# Fitting a helical minibinder to a transglycosylase SLT domain protein

A surface that mixes helices with an extended loop poses two chemical problems at once: a partner must cover its nonpolar side chains without leaving its polar groups short of hydrogen bonds. Such a site on a transglycosylase SLT domain-containing protein was the target of a 63-residue, three-helix minibinder. All structures were modelled, and all effects on binding were predicted from those models rather than measured.

Target sequence: MKHRLATLFSWALTLSSAIFPSQSYAVAVADRMAKDENPTKNEQKEIRWTKSLSKSYAKALISAQYENWSNSEYKALLKLWGKESNWDHTADNPKSSAFGIPQLMGLKPSTPAPEQIARGLAYIQHRYGKPSIAWAHWRRYGWY

Starting binder: MTKEEQKKILRSVAEALLKEYKVNPSEEKKELFLSYVDKIVDNSDEKTAWNKFQTVFYAFFLQ

Predicted starting complex, target first:
Amino acid sequence: MKHRLATLFSWALTLSSAIFPSQSYAVAVADRMAKDENPTKNEQKEIRWTKSLSKSYAKALISAQYENWSNSEYKALLKLWGKESNWDHTADNPKSSAFGIPQLMGLKPSTPAPEQIARGLAYIQHRYGKPSIAWAHWRRYGWY
Amino acid sequence: MTKEEQKKILRSVAEALLKEYKVNPSEEKKELFLSYVDKIVDNSDEKTAWNKFQTVFYAFFLQ
Repeated sequence: MKHRLATLFSWALTLSSAIFPSQSYAVAVADRMAKDENPTKNEQKEIRWTKSLSKSYAKALISAQYENWSNSEYKALLKLWGKESNWDHTADNPKSSAFGIPQLMGLKPSTPAPEQIARGLAYIQHRYGKPSIAWAHWRRYGWY
Repeated sequence: MTKEEQKKILRSVAEALLKEYKVNPSEEKKELFLSYVDKIVDNSDEKTAWNKFQTVFYAFFLQ
């Protein structure tokens, strides 16, 4: 019985909707979101931004928009922003206006982690060309 | 950001979130979710797509 379900890709799989009401709800929500509908107030859920998720987002952004940055550049970024903020998107430098994961000036405390990461990578590209150069500067001077 | 770049990012984020929340869905459920990510990105601007992604991820995996 169960192994035959693995081969079913016909309309007969509608049993999954009848058997799993939560999956039917999820599909209904997804159908609405795939169209031109916005989430309701109760449906608006924010993902908790952990250090792990922030690192994964940075890796994904590099892969998508900084394709010339090898994995070694990502590892340099891990070290650099590890030293700057411990990858904490709420890190606030008491001695300056530097804020967030990249410890940039001009980031508001309300700036979401995805935006902090995007702006931090743009800054690194503009000033240093790539993370390993920014990391070398940090190792030499204690700031970047 | 292009639509293709955003799809690539959101697919990677989805994998990271499943690991973070210790959710191990069937391959069928995961592929269904990812097909909706593609549609959401195609039909939404960047900020809206992110909000919809969070809503659908929660409905599929965290409700």

Each candidate was made from the best design so far, called the parent, and replaced it only if predicted to bind better. Substituted residues belong to the binder, and the partners they touch belong to the target.

## 1. Leu17Ser/Gln63Val

Leu17, in helix 1, lay against target Ile47 and Leu53, while the terminal Gln63 touched Tyr25 and hydrogen-bonded to the Ser22 backbone. Modelled binding moved neither up nor down. Ser17 only grazed its partners and Val63 made no lasting contact. New contacts, from binder Tyr21 to the Arg48 backbone and binder Phe57 to Ile47, may have compensated.

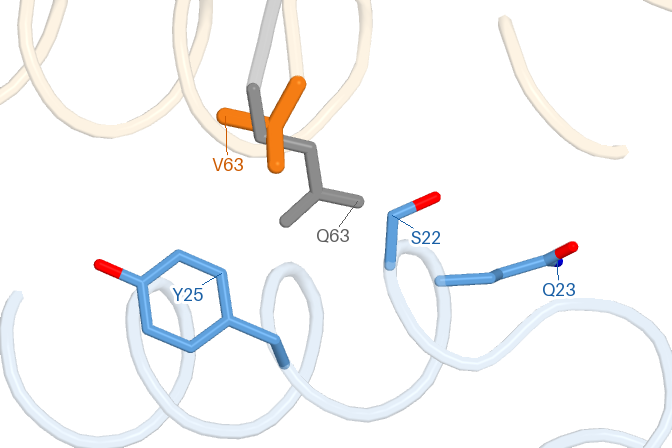
Gln63Val, with the old side chain in gray, the new in orange, and target Ser22, Gln23 and Tyr25 in blue. In every panel, a dashed line is a polar contact in that particular model; the discussion ignores those that don't recur across predictions.

## 2. Ser12Asp/Trp50Met

Ser12, in helix 1, scarcely reached target Ala60, and Trp50, in helix 3, rested on target Trp49. With both substitutions introduced, predicted binding improved, and the candidate became the parent. Asp12 settled against Ala60 and Met50 against Pro114. Flexible methionine may have fitted better than the rigid indole, although neither change was tested alone.

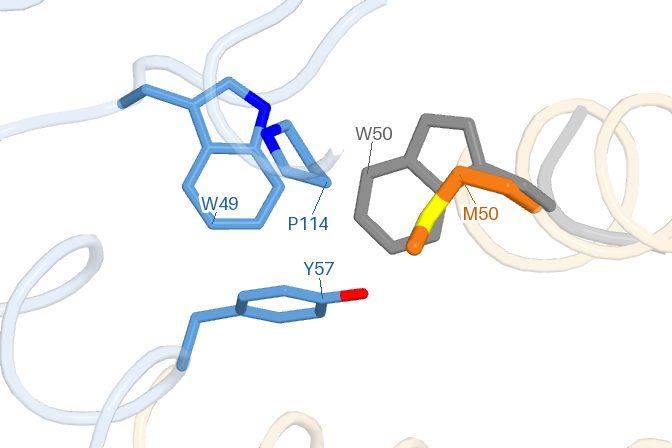
Trp50Met beside target Trp49, Tyr57 and Pro114.

## 3. Glu5Lys

Glu5, early in helix 1, touched and hydrogen-bonded to target Gln65. The variant's computed affinity was about the same as the parent's. Lys5 gave up that bond and leaned on Ala64, suggesting that the negative charge was dispensable.

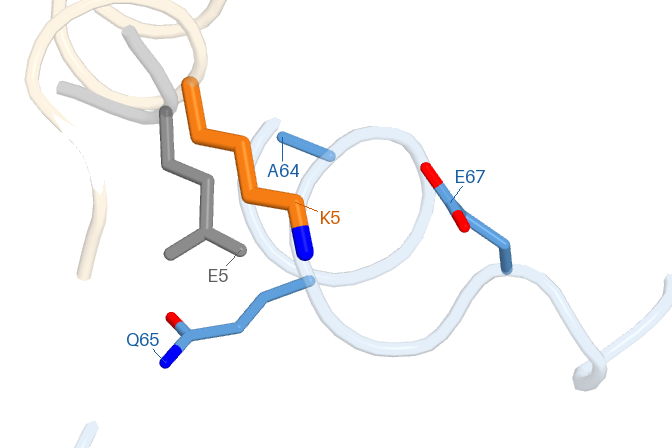
Glu5Lys near target Ala64, Gln65 and Glu67.

## 4. Glu5Gln

The same glutamate, bonded to target Gln65, was exchanged for its amide. This was predicted to be neutral for binding. Gln5 touched Ala64 and hydrogen-bonded to its backbone, apparently an even trade.

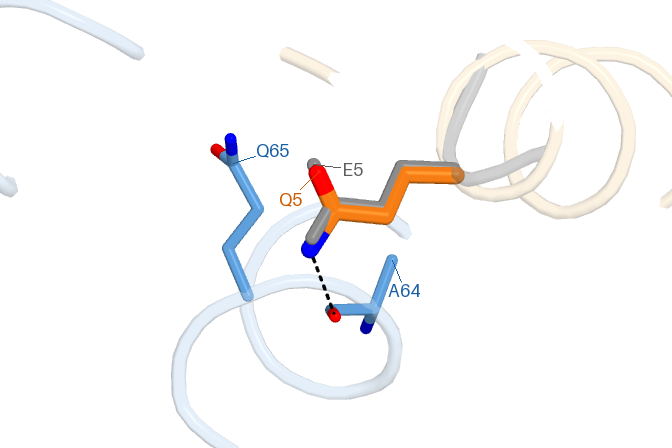
Glu5Gln with target Ala64 and Gln65.

## 5. Met1Ile/Asp12Trp

Met1 brushed target Tyr57, Leu61 and Gln65, and Asp12 sat against Ala60. With these substitutions, binding was expected to weaken. Ile1 remained peripheral, Trp12 covered Lys59 and Ala60, and binder Met50 lost Pro114. A bulky ring may have suited the lysine's surroundings less than a carboxylate did, though Ile1 could have contributed.

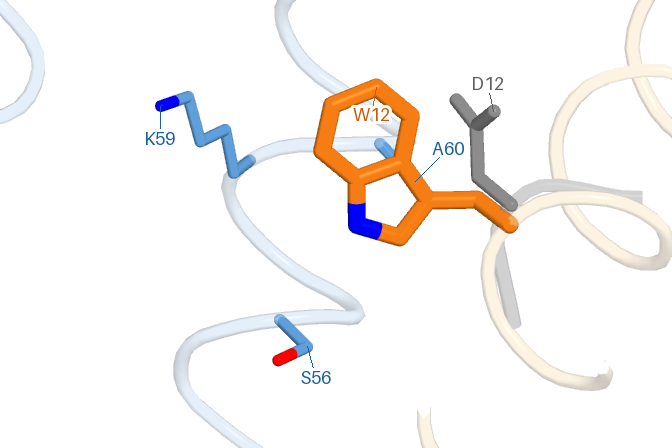
Asp12Trp beside target Ser56, Lys59 and Ala60.

## 6. Ala16Leu

Ala16, in helix 1, made only glancing contact with target Leu53 and Ser56. Per the model, binding moved downward. Leu16 reached Ser56, but binder Ile9 and Asp12 both lost Ala60, as though the larger side chain had propped the helices apart.

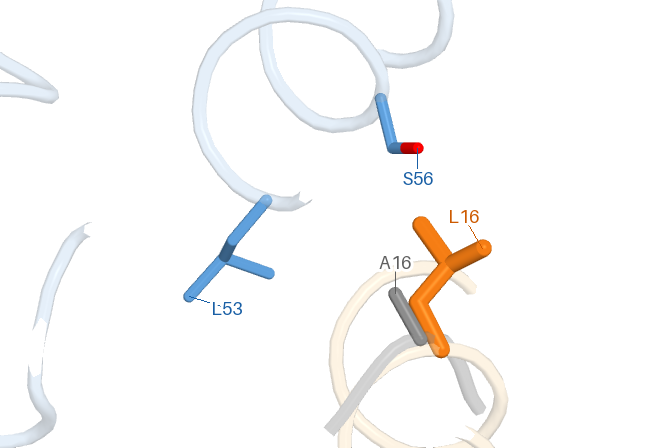
Ala16Leu with target Leu53 and Ser56.

## 7. Met50Leu/Gln54Asp

In helix 3, Met50 touched target Pro114, while Gln54 lay on Ile47 and hydrogen-bonded to its backbone. Predicted binding declined sharply. Both new residues kept those partners, but the hydrogen bond vanished. Aspartate is shorter than glutamine and lacks its amide donor, a plausible cause that could not be separated from the effect of Leu50.

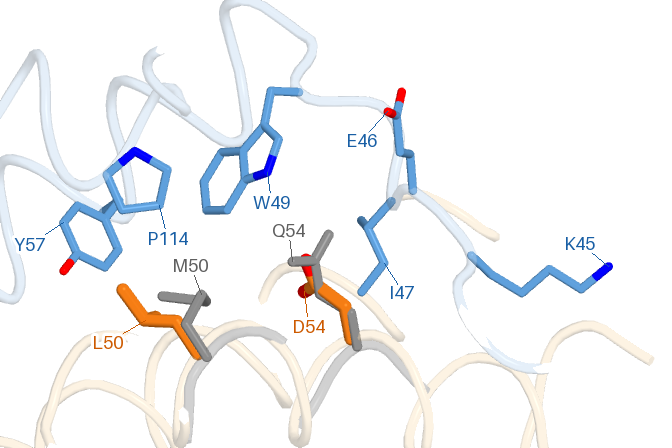
Met50Leu/Gln54Asp among target Lys45, Glu46, Ile47, Trp49, Tyr57 and Pro114.

## 8. Lys52Trp

Lys52, in helix 3, bonded to the backbone of target Met33 and Glu37 and lay against Met33 and Pro39. Computed affinity was essentially unchanged. Trp52 kept the Glu37 bond and spread over Val29, Arg32, Met33, Asn38 and Pro39. The binder shifted, however, and its Tyr36 lost Ala30 and Asp31, perhaps cancelling the gain.

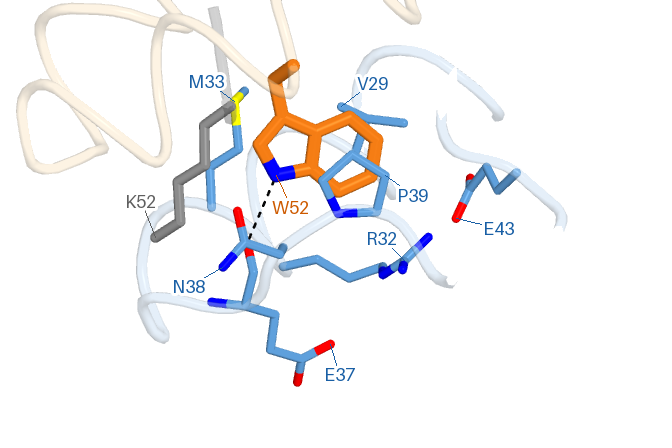
Lys52Trp among target Val29, Arg32, Met33, Glu37, Asn38 and Pro39.

## 9. Ile9Val/Thr55Ile

Ile9, in helix 1, contacted target Tyr57, Ala60, Leu61 and Ala64. Thr55, in helix 3, touched Pro39 and Glu43 and bonded to the latter's backbone. The pair was predicted to benefit binding and was carried forward. Val9 relinquished only Ala64, while Ile55 lost the bond but added Met33 and Gln44. Broader nonpolar packing may have outweighed the hydrogen bond, although Val9's share was unknown.

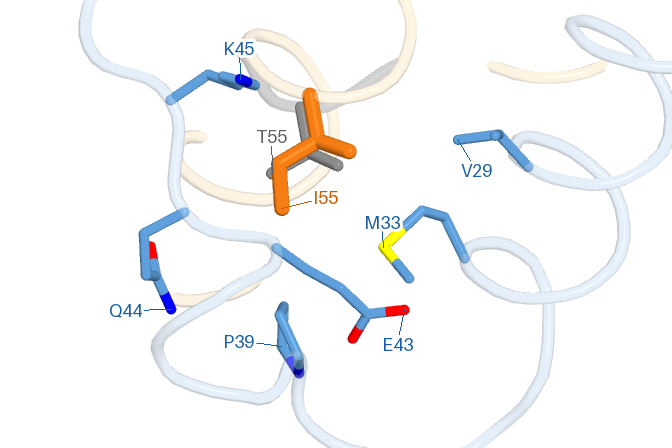
Thr55Ile among target Met33, Pro39, Glu43 and Gln44.

## 10. Glu31Gln/Ser44Phe

Neither Glu31, in helix 2, nor Ser44, in the following loop, engaged the target consistently. Binding was expected to persist unchanged. Gln31 stayed clear, while Phe44 lay across target Ala34, Lys35 and Asp36, a largely polar stretch that probably offered an aromatic ring little reward.

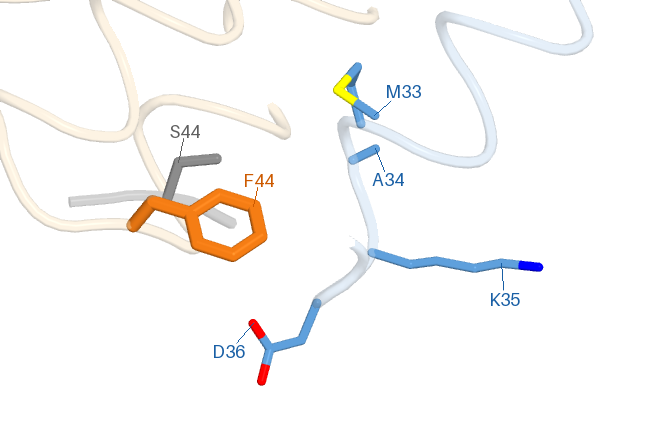
Ser44Phe beside target Met33, Ala34, Lys35 and Asp36.

## 11. Lys39Arg

Lys39, in helix 2, rested on target Ala34. Modelled binding neither rose nor fell. Arg39 preserved both the contact and the charge, which likely made the two interchangeable.

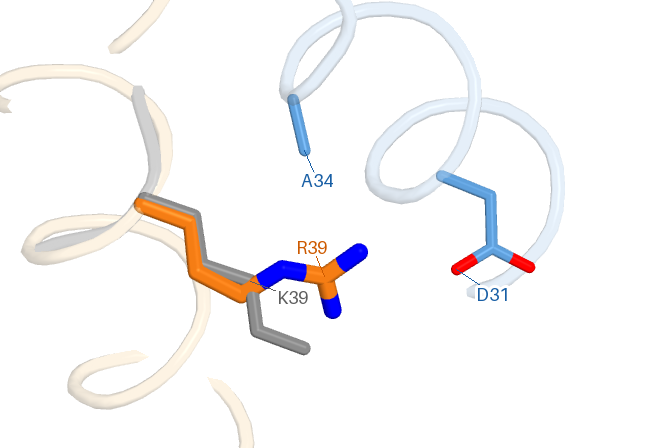
Lys39Arg near target Asp31 and Ala34.

## 12. Leu32Trp/Lys52Gly

Leu32, in helix 2, skimmed target Gln23 and Val27. Lys52 bonded to the backbone of Met33, Lys35 and Glu37 and also touched Pro39. Predicted binding declined steeply. Trp32 reached Ser16, Phe20 and Val27, but Gly52 hardly met Met33, the binder shifted, and its Tyr36 lost Asp31. Removing the lysine's hold on the loop was a likely cause, though Trp32 may also have displaced the binder.

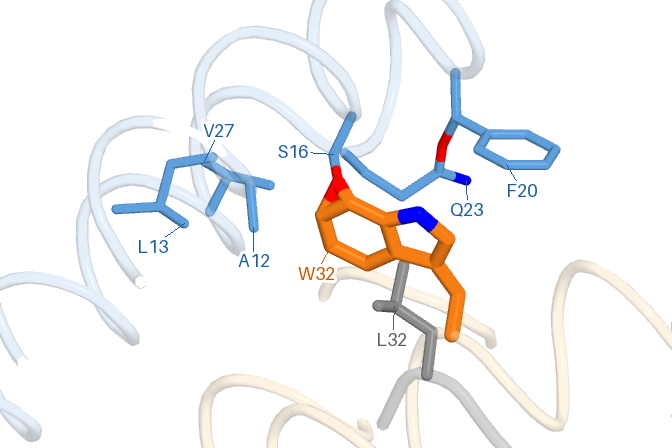
Leu32Trp among target Ser16, Phe20, Gln23 and Val27.

## 13. Ala59Val/Phe60Tyr

Late in helix 3, Ala59 sat against target Ala26 and Val29, and Phe60 against Ala26. The variant's computed affinity was lower than the parent's. Val59 added Tyr25 and Tyr60 added Val27, but binder Ile55 lost Met33. Extra bulk at either position may have disturbed a close fit.

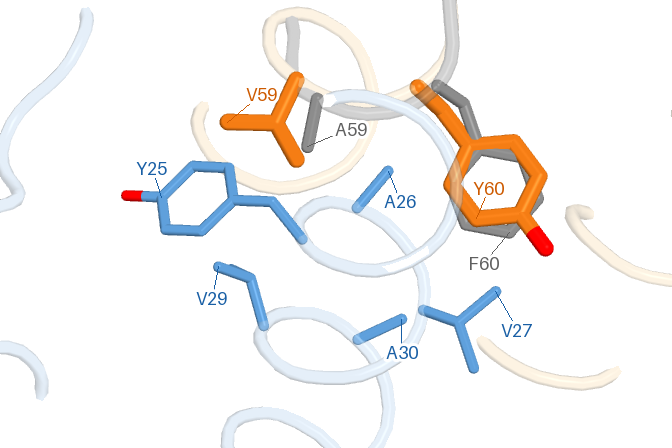
Ala59Val/Phe60Tyr with target Tyr25, Ala26, Val27, Val29 and Ala30.

## 14. Glu5Tyr/Asp12Ile

Glu5 hydrogen-bonded to target Gln65, and Asp12 touched Ala60. The substitutions were predicted to be strongly detrimental to binding. Tyr5 lay on Ala64 without the bond, and Ile12 retained Ala60, changes too modest to explain the loss. Since position 5 had tolerated other residues, a hydrophobic residue at 12 was again suspect, though tyrosine was never tested alone.

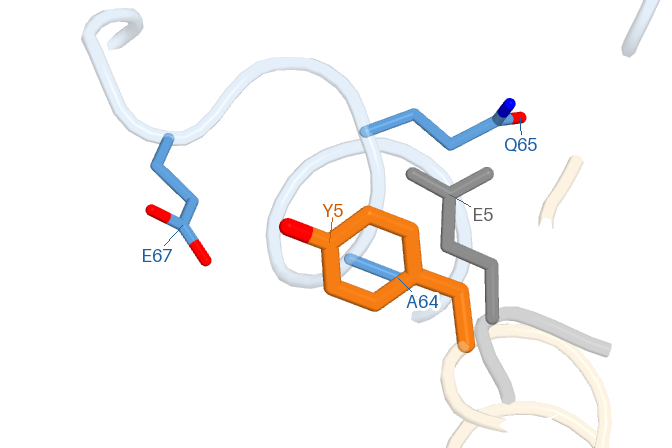
Glu5Tyr near target Ala64, Gln65 and Glu67.

## 15. Glu5Gln/Tyr58His

Glu5 bonded to target Gln65, while Tyr58, in helix 3, touched Lys45 and Ile47 and bonded to the Glu46 backbone. Binding was expected to remain much as before. Gln5 again bonded to the Ala64 backbone, and His58 kept only Lys45, suggesting that tyrosine's other contacts contributed little.

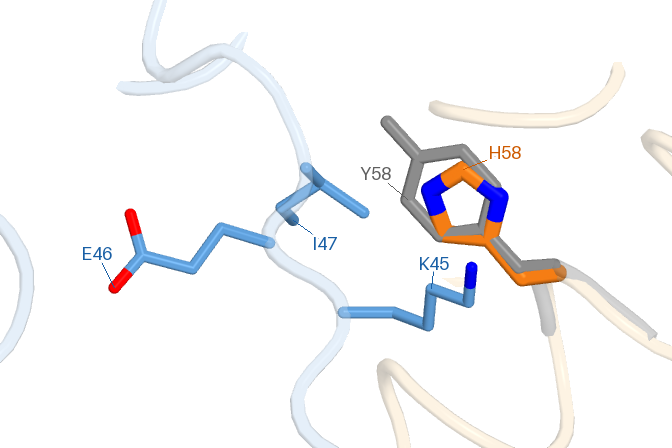
Tyr58His beside target Lys45, Glu46 and Ile47.

## 16. Val13Phe

Val13, in helix 1, touched only target Tyr57. Per the model, binding moved upward, and this candidate became the parent. Phe13 contacted Ile47, Trp49, Leu53 and Tyr57, while binder Glu20 gained a hydrogen bond to Ser52 and contact with Leu53. The ring apparently filled a hydrophobic pocket between loop and helix that valine could not span.

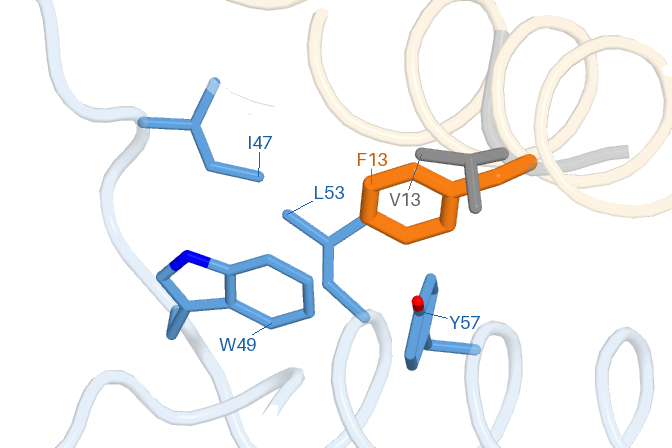
Val13Phe among target Ile47, Trp49, Leu53 and Tyr57.

## 17. Leu32Lys

Leu32 lay just within reach of target Val27. When lysine was introduced, predicted binding held steady. Lys32 rested on Val27, presumably through its methylene groups, leaving its charge in water.

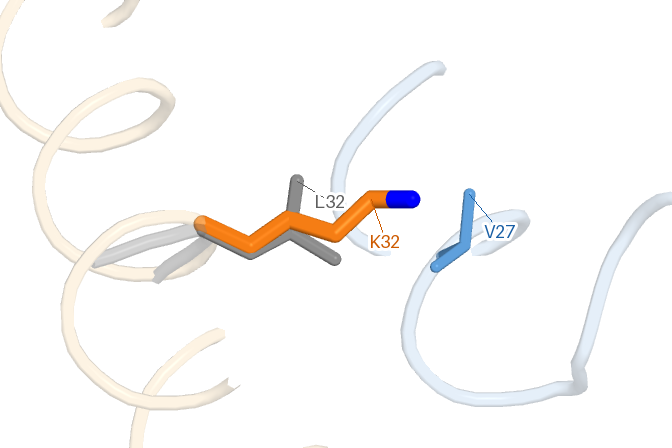
Leu32Lys beside target Val27.

## 18. Phe13Met/Glu20Arg

Phe13 occupied the hydrophobic pocket, while Glu20, farther along helix 1, bonded to target Thr50 and Ser52 and touched Leu53. Computed affinity was far lower than the parent's. Met13 reached Ser56 but lost Ile47 and Trp49. Arg20 touched Ser52, made neither bond and brought its positive charge near target Lys55. Poorer filling, lost bonds and repulsion could each have contributed.

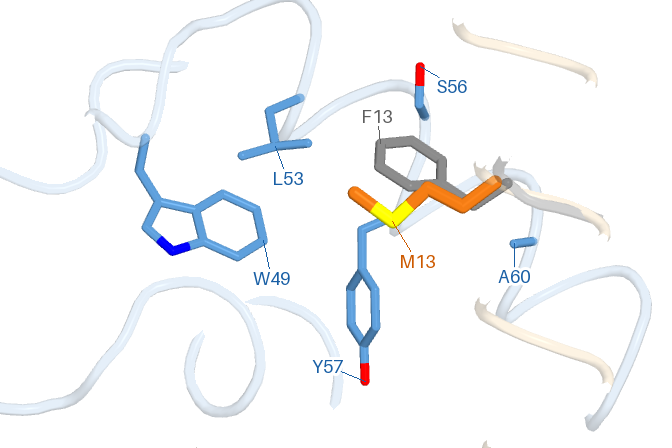
Phe13Met, with the old binder overlaid on the new pose, near target Trp49, Leu53, Ser56 and Tyr57.

## 19. Asp12Glu

In this parent, Asp12 only brushed target Ala60 and Ser63. Lengthening it was predicted to be neutral for binding. Glu12 rested on Ala60, and binder Lys8 gained a salt bridge to Glu67 while moving its Ser63 hydrogen bond to the backbone. Retaining a carboxylate may have mattered more than its reach.

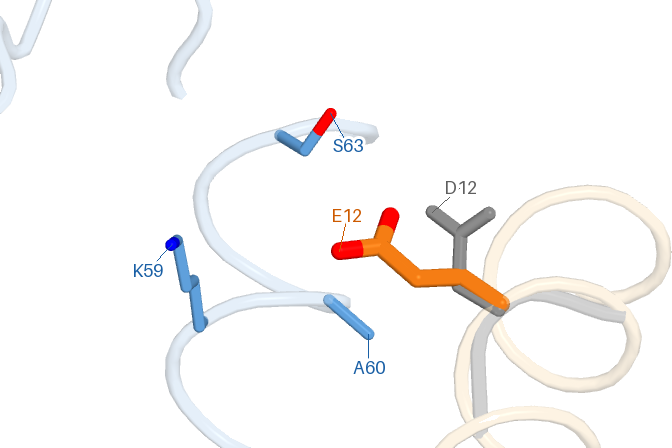
Asp12Glu near target Lys59, Ala60 and Ser63.

## The resulting design

The best design overall was candidate 16, carrying Ile9Val/Ser12Asp/Val13Phe/Trp50Met/Thr55Ile. It was predicted to bind far better than the starting binder, and its interface was modelled with confidence.

Final binder: MTKEEQKKVLRDFAEALLKEYKVNPSEEKKELFLSYVDKIVDNSDEKTAMNKFQIVFYAFFLQ

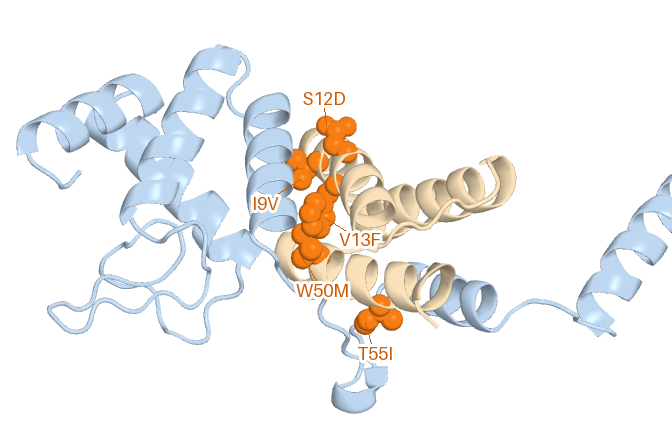
The final complex, with the target in pale blue, the binder in pale orange and the substituted side chains as orange spheres.

## What this target wants from a binder

The predictions favored nonpolar side chains matched to the available space. The clearest case was an aromatic ring at binder position 13, against target Ile47, Trp49, Leu53 and Tyr57. Binder Val9 on the target helix, Met50 at Pro114 and Ile55 between Met33 and the loop were also favored, though only within paired substitutions.

The preferred designs also kept polar anchors: binder Glu20 to target Thr50 and Ser52, Tyr36 to Asp31, and the Gln54 amide to the Ile47 backbone. Position 52 appeared to need a long side chain able to bond to the loop backbone, whether lysine or tryptophan. Positions 5, 32 and 39 tolerated polar substitutions.

The predictions argued against bulk at binder position 16. Less certainly, because the changes came in pairs, they disfavored enlarging 59 and 60, replacing the acid at 12 with a hydrophobe, placing a positive charge at 20, and removing the hydrogen-bond donors at 52 and 54. Added contact often brought no predicted gain, particularly when existing contacts were lost in exchange.